# Nanobody recognition of ribosomal protein bL17

The target is large ribosomal subunit protein bL17 from *Prochlorococcus marinus*.

Target sequence: MRHQLRIPLLSKPADQRKALLRGLTTQLIREGRVTTTKARAKALRNEAERMISLAKDGSLASRRRAIGYIYDKKLVHSLFEKAKERYGDREGGYTRIVRTVSRKGDNAQMAIIELV

Starting nanobody, numbered sequentially: QVQLVETGGGLVQPGGSLRLSCTASGFDFGYYSMNWVRQAPGKGLEWLSGISTSGGGTYYADSVKGRFTISRDNAKNTLYLQMNSLQPDDTAVYFCAKDKLIGFPLFGRISDLDYWGQGTQVTVSS

Here is the predicted structure of the unmutated complex.
């Protein structure tokens, strides 16, 4: 009996989830908002707020960590130049999640996550 | 070469409305936050409004909040400013301006703007 093992051999589920979260986090930082599933928005919130905290810290080590996650060096530069001014008097709470209409096709619960 | 061209200015009575447009070329418009700035006669530059790359985040100076609405159409490379309830102290040259850094919106700082249009005159008088 043939199994579906060949598909998992191309990419592990944990690697796929990690790549998706990195892509969504990059999109959120670049655009200021993302529409995605509710579950993904919650995971994305944690990663986006971590990136913003790194940018508020501003050290070379923090910048290296952000570049290693976001991949877009120009975007990381923009984030590190602007984060203290935008969020300097906040301690967390850099994002907001709002539920929206379900996605057609599979009725997935959708949400908008946006930078405050 | 980067070009920003404002249109839609003119003469309007107090309480009136105008819609400004800014057509962009020479850069990837959808990657940059965009801004409106004005300069009243004999005064300095005043930042009015900014919009994130996707258009989802909009920001306003207190002087225009509630009266002005910024929007963009990335398919047309065009930035808009809907101005309602105009008063004589809104008389100014209005400029479209591009943020020099891609992504991550931050607004209100004129020194972050690297390319400007030539401006369009808005005059509000009886």
């Amino acid at each position: 009996m043939r199994h579906q093992l060949r598909i998992p051999l191309l990419s592990k589920p944990a690697d796929q989830r990690k790549a998706l979260l990195r892509g969504l986090t990059t999109q959120l930082i670049r655009e200021g908002r993302v529409t995605t599933t509710k579950a993904r928005a919650k995971a994305l919130r944690n990663e986006a707020e971590r990136m913003i905290s790194l940018a508020k810290d501003g050290s070379l080590a923090s910048r290296r960590r952000a570049i290693g996650y976001i991949y877009d060096k120009k975007l990381v530069h923009s984030l590190f130049e602007k984060a203290k001014e935008r969020y300097g008097d906040r301690e967390g709470g850099y994002t907001r999640i709002v539920r929206t209409v379900s996605r057609k096709g599979d009725n997935a619960q959708m949400a908008i996550i946006e930078l405050v | 070469q980067v070009q920003l061209v404002e249109t839609g200015g003119g003469l309007v009575q107090p309480g009136g409305s105008l819609r400004l447009s800014c057509t962009a070329s020479g850069f990837d418009f959808g990657y940059y936050s965009m801004n409106w700035v004005r300069q009243a006669p004999g005064k300095g530059l005043e930042w009015l409004s900014g919009i994130s790359t996707s258009g989802g985040g909009t920001y306003y100076a207190d002087s225009v909040k509630g009266r002005f609405t910024i929007s963009r159409d990335n398919a047309k490379n065009t930035l808009y400013l809907q101005m309602n309830s105009l008063q004589p102290d809104d008389t100014a040259v209005y400029f479209c301006a591009k943020d020099k850094l891609i992504g991550f919106p931050l607004f209100g700082r004129i020194s972050d703007l690297d390319y400007w249009g030539q401006g369009t005159q808005v005059t509000v008088s009886s």

Every verdict on binding, like every structure here, comes from prediction rather than measurement.

## The CDR3 tip and the target's helices

Round 1 makes the swaps L101Q+I102Y+F104W+P105D, and predicted affinity decreases sharply. In the starting nanobody, the first reference for comparison, F104 nestles among target I29, L79, Y87 and L115, while its backbone hydrogen-bonds to target I29 and R30. Binder L101 and I102 lie along the target helix between K74 and K82. The variant has no reliable placement. A bulkier loop tip with more polar neighbours may suit this surface poorly, but no single swap can be blamed.

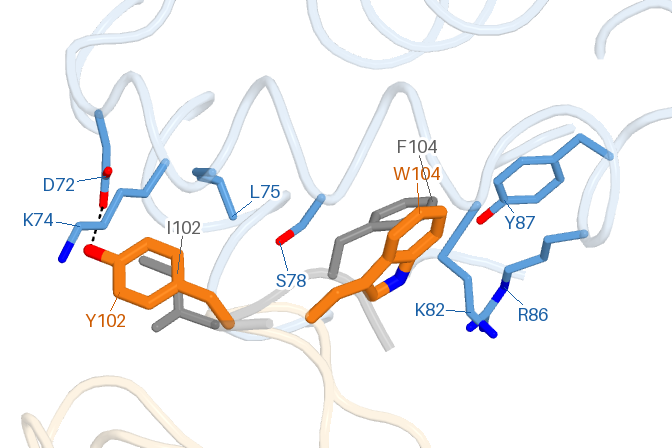
F104W and I102Y, with old side chains gray, new ones orange, and target residues including K74, S78, K82 and Y87 blue. The close-ups each come from a single predicted structure, whose polar contacts are dashed; the description keeps to bonds found in a majority of the models.

In round 2, T53R+I102V+G103E+L106Y is predicted to be strongly deleterious. In the reference, binder T53 hydrogen-bonds to the backbone of target R30, and binder G103 grazes target I29 and L75. Glutamate may crowd the space that glycine occupies, although the new complex is too uncertain to confirm this.

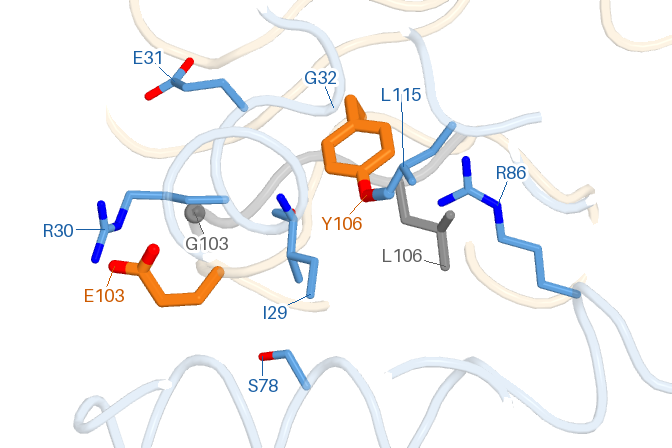
L106Y and G103E with target I29, R30 and R86, the old binder overlaid on the new pose.

Round 3, S52H+F104M+P105W+L106Y, leaves predicted affinity about level, so the reference stands. The binder shifts: M104 keeps only its contact with target K82, while W105 takes over the patch formed by target I29, L79, Y87 and L115. Binder H52 gains a hydrogen bond to the backbone of target E31, but Y106 makes no lasting contact and D99 loses its salt bridge to target K82. The patch apparently accepts an aromatic ring from either of two loop positions.

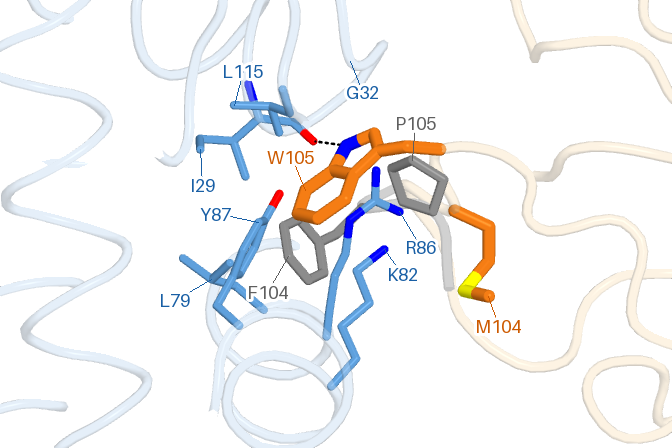
P105W and F104M with target I29, L79, K82, Y87 and L115.

With D99Y+G103E+F104W+L106E in round 4, predicted affinity decreases greatly. The swaps remove the aspartate that pairs with target K82 and the leucine that rests against target K82, E85 and R86. No dependable pose emerges. Nearby basic residues might seem to invite glutamates, but complementary charge probably helps only when the loop also fits.

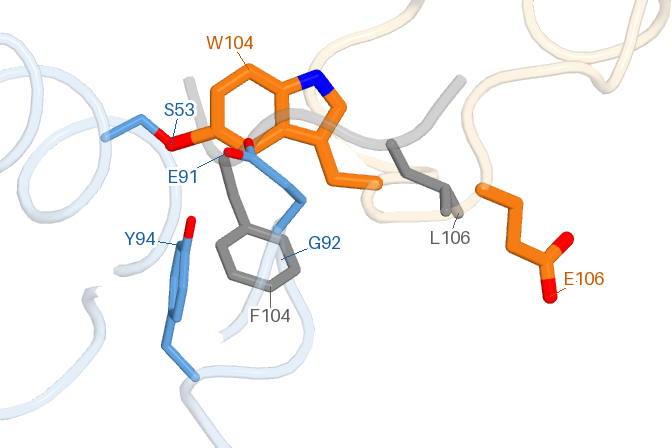
F104W and L106E with target S53, E91, G92 and Y94, the old binder overlaid on the new pose.

Round 5 tries S54R+F104V+P105L+L106Y, which is predicted to be harmful. As in round 3, the binder loses its F104 ring, but now position 105 offers no aromatic replacement. Valine and leucine may cover the hydrophobic patch less well, though their placement is unresolved.

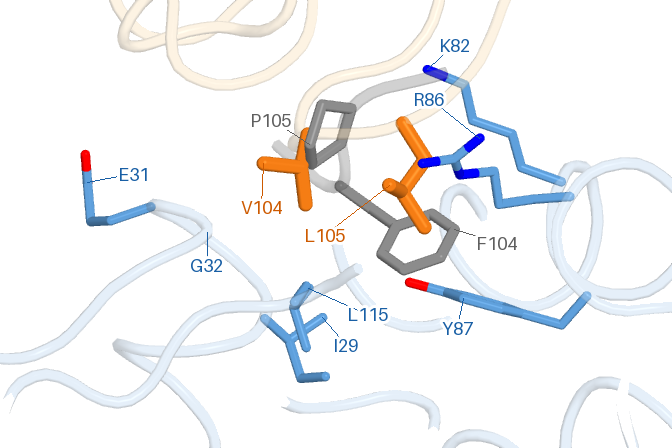
F104V and P105L with target I29, K82, Y87 and L115.

## CDR2 and the rim around target E31

The round 6 combination, S52H+T53R+F104V+R109K, is predicted to be deleterious. It shrinks the residue on the hydrophobic patch and alters binder R109, which forms a salt bridge with target E85. Arginine at 53 could also bring positive charge near target R30. Without a trustworthy pose, these remain possibilities.

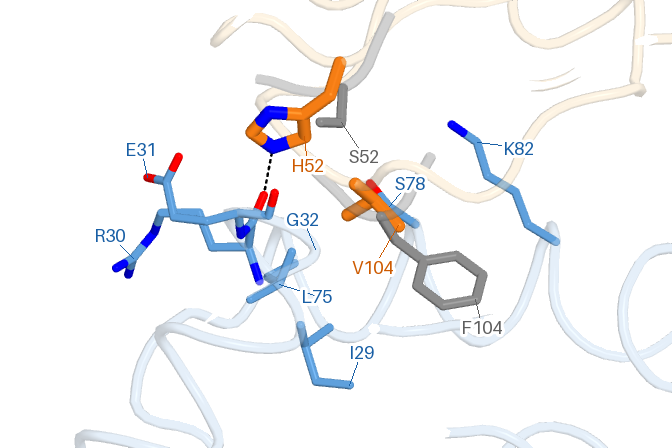
F104V and S52H with target I29, R30, E31 and K82.

Round 7 introduces T53K+P105D+L106D, and predicted affinity decreases. In the reference, binder P105 and L106 both engage target R86, through a backbone hydrogen bond and packing respectively. The variant cannot be placed with confidence. Two aspartates give up proline's rigidity and leucine's nonpolar surface, and may be costly to strip of water.

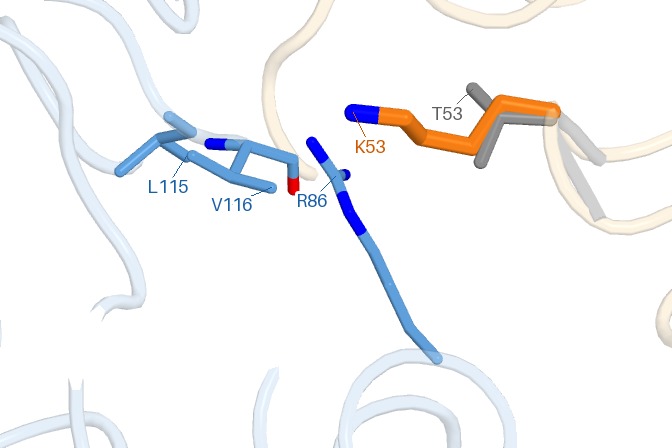
T53K with target R86, L115 and V116, the old binder overlaid on the new pose.

In round 8, Y31E+S54Q is predicted to be beneficial and becomes the reference. Binder Q54 keeps the serine's packing against target E31 and adds a hydrogen bond through its own backbone. In CDR1, Y31 has no steady partner, whereas the glutamate replacing it just reaches target K74. Charge attraction and the added bond could both contribute.

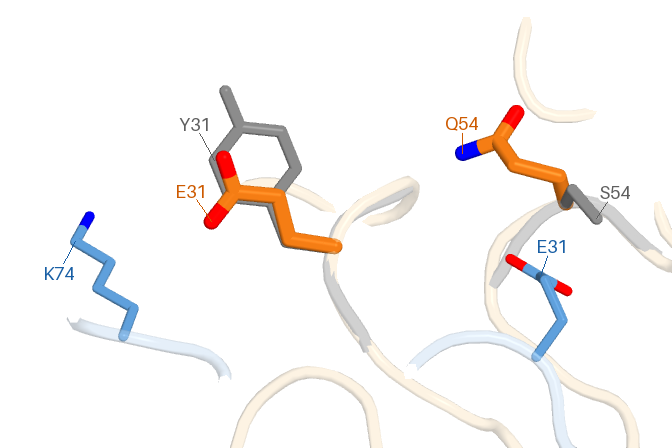
S54Q and Y31E with target E31 and K74, the old binder overlaid on the new pose.

Round 9 applies S52H+T53H+F104W+R109N, a set predicted to be harmful. The reference's S52 and T53 both hydrogen-bond to target E31, whereas the histidines bond to the target backbone at E31 and R30. Binder W104 still occupies the hydrophobic patch but loses backbone bonds to target R30 and K82. Binder N109 keeps a hydrogen bond to target E85 without the salt bridge. These losses plausibly outweigh the new contacts.

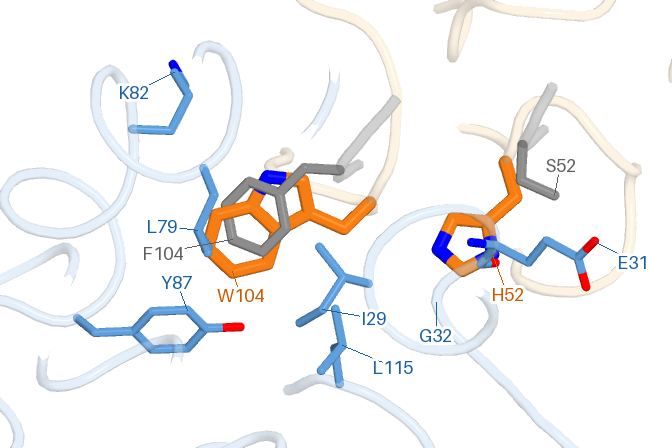
F104W and S52H with target I29, E31, L79, Y87 and L115.

Round 10, T53V+Q54R+I102V, is predicted to be neutral and is not kept. Binder V53 trades the hydrogen bond to target E31 for packing against target R30. Binder R54 preserves the glutamine's contacts but sits near the like charge of that same arginine. Binder V102 meets target K74 and S78 just as isoleucine does, suggesting that the extra carbon matters little.

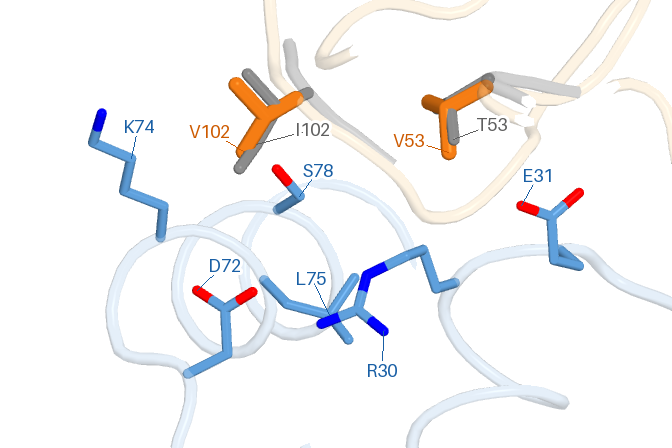
I102V and T53V with target R30, E31, K74 and S78.

## The patch around target L115

After G56Q+F104Q in round 11, predicted affinity is essentially unchanged, and the reference stays. Binder Q104 gives up much of the ring's packing, yet retains backbone bonds to target R30 and K82, touches L115 and hydrogen-bonds to R86. In CDR2, Q56 bonds to target Q27 and E31, and binder G57 and Y59 gain bonds to the latter's backbone. This polar network may offset the missing ring.

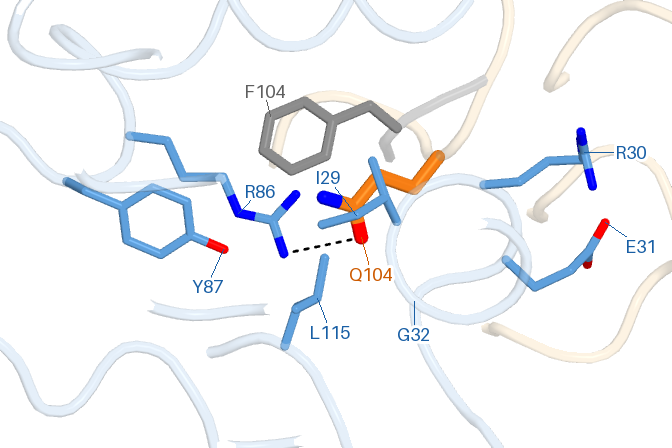
F104Q with target I29, R30, R86 and L115.

Round 12 brings L101H+F104N+L106Y, and predicted affinity decreases. Binder N104 merely brushes target K82, having lost both the packing and the backbone bonds of phenylalanine. Binder Y106 reaches target Y87 and L115, and H101 hydrogen-bonds to target E81, apparently without making up the difference. The contrast with round 11 suggests that backbone anchoring matters alongside hydrophobic cover.

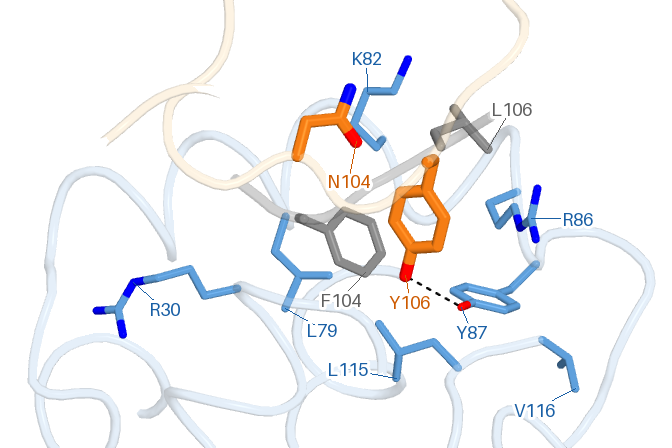
F104N and L106Y with target K82, R86, Y87 and L115.

## The flanks of the two main loops

In round 13, G57A+K100S+L106S increases predicted affinity greatly and becomes the reference. The added methyl of binder A57 turns a glancing contact with target R33 into packing, and binder Y59 settles against that arginine too. K100S removes a partnerless positive charge near target K82, perhaps easing repulsion, while S106 relinquishes leucine's packing against target K82 and R86. Binder E31 gains a salt bridge to target K74, but F104 loses some contacts. This mixed picture does not fully explain so large a gain, and no swap earns the credit alone.

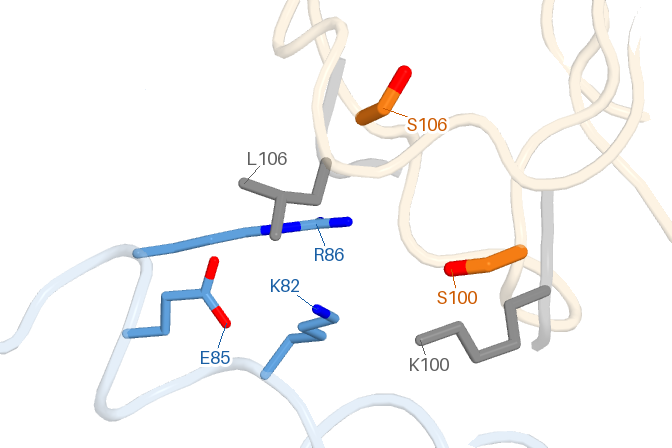
L106S and K100S with target K82, E85 and R86.

Round 14's pair, G56K+I102V, is predicted to be harmless but no help, and is set aside. Binder K56 lies against target E31, which glycine hardly reaches, and V102 again preserves the contacts with target K74 and S78. However, binder A57 and T58 lose contacts with target R33, and the salt bridge to target K74 disappears, so gains and losses may cancel.

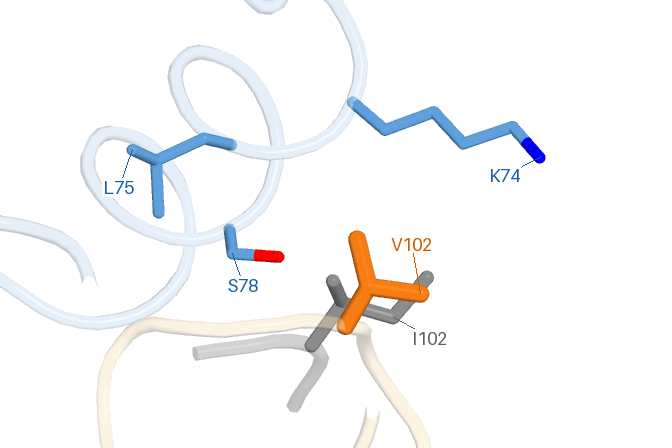
I102V with target K74, L75 and S78.

Round 15 combines S33T+T53G+G56K+I102V, which is predicted to be helpful and is carried forward. Binder K56 packs against target E31 and now adds a backbone hydrogen bond, while the contacts lost in round 14 survive. Comparison with that round points to S33T+T53G as the difference in this background. Their own contacts do not explain it: binder T33 has no steady partner, and G53 loses threonine's bond to target E31. They may instead help CDR2 settle.

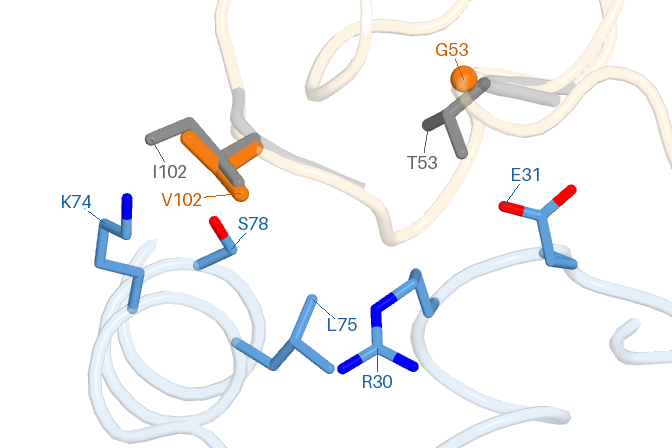
I102V and T53G with target R30, E31, K74 and S78.

## The interface as a whole

The best design is that of round 15, with predicted affinity far above the start. It carries Y31E+S33T+T53G+S54Q+G56K+G57A+K100S+I102V+L106S.

Final sequence: QVQLVETGGGLVQPGGSLRLSCTASGFDFGEYTMNWVRQAPGKGLEWLSGISGQGKATYYADSVKGRFTISRDNAKNTLYLQMNSLQPDDTAVYFCAKDSLVGFPSFGRISDLDYWGQGTQVTVSS

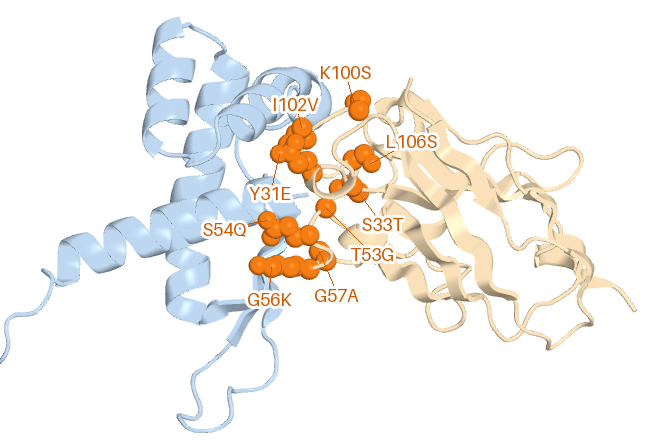
The final complex, with the target pale blue, the binder pale orange and side chains that differ from the start as orange spheres.

The predictions favor a CDR3 tip that covers target L79, Y87 and L115 while pairing its backbone with target I29 and R30. Binder F104 followed by P105 supplies this. Methionine or glutamine at 104 breaks even only alongside new contacts elsewhere. Aliphatic side chains at binder 101 and 102 suit the adjacent helix.

In CDR2, the favored arrangement surrounds target E31 with hydrogen bonds from binder S52 and Y59 and the backbones of Q54 and K56, with glycine at 53 and a small alanine at 57 against target R33. At the edges, the models favor serines at binder 100 and 106, and acids facing basic partners: binder E31 with target K74, and binder D112 with target K82 and R86.

The predictions discourage acids at binder 103, 105 and 106, lysine, arginine or histidine at 53, and tryptophan, valine or asparagine at 104. Each caution rests on combined swaps, so it describes a pattern rather than the isolated cost of one residue.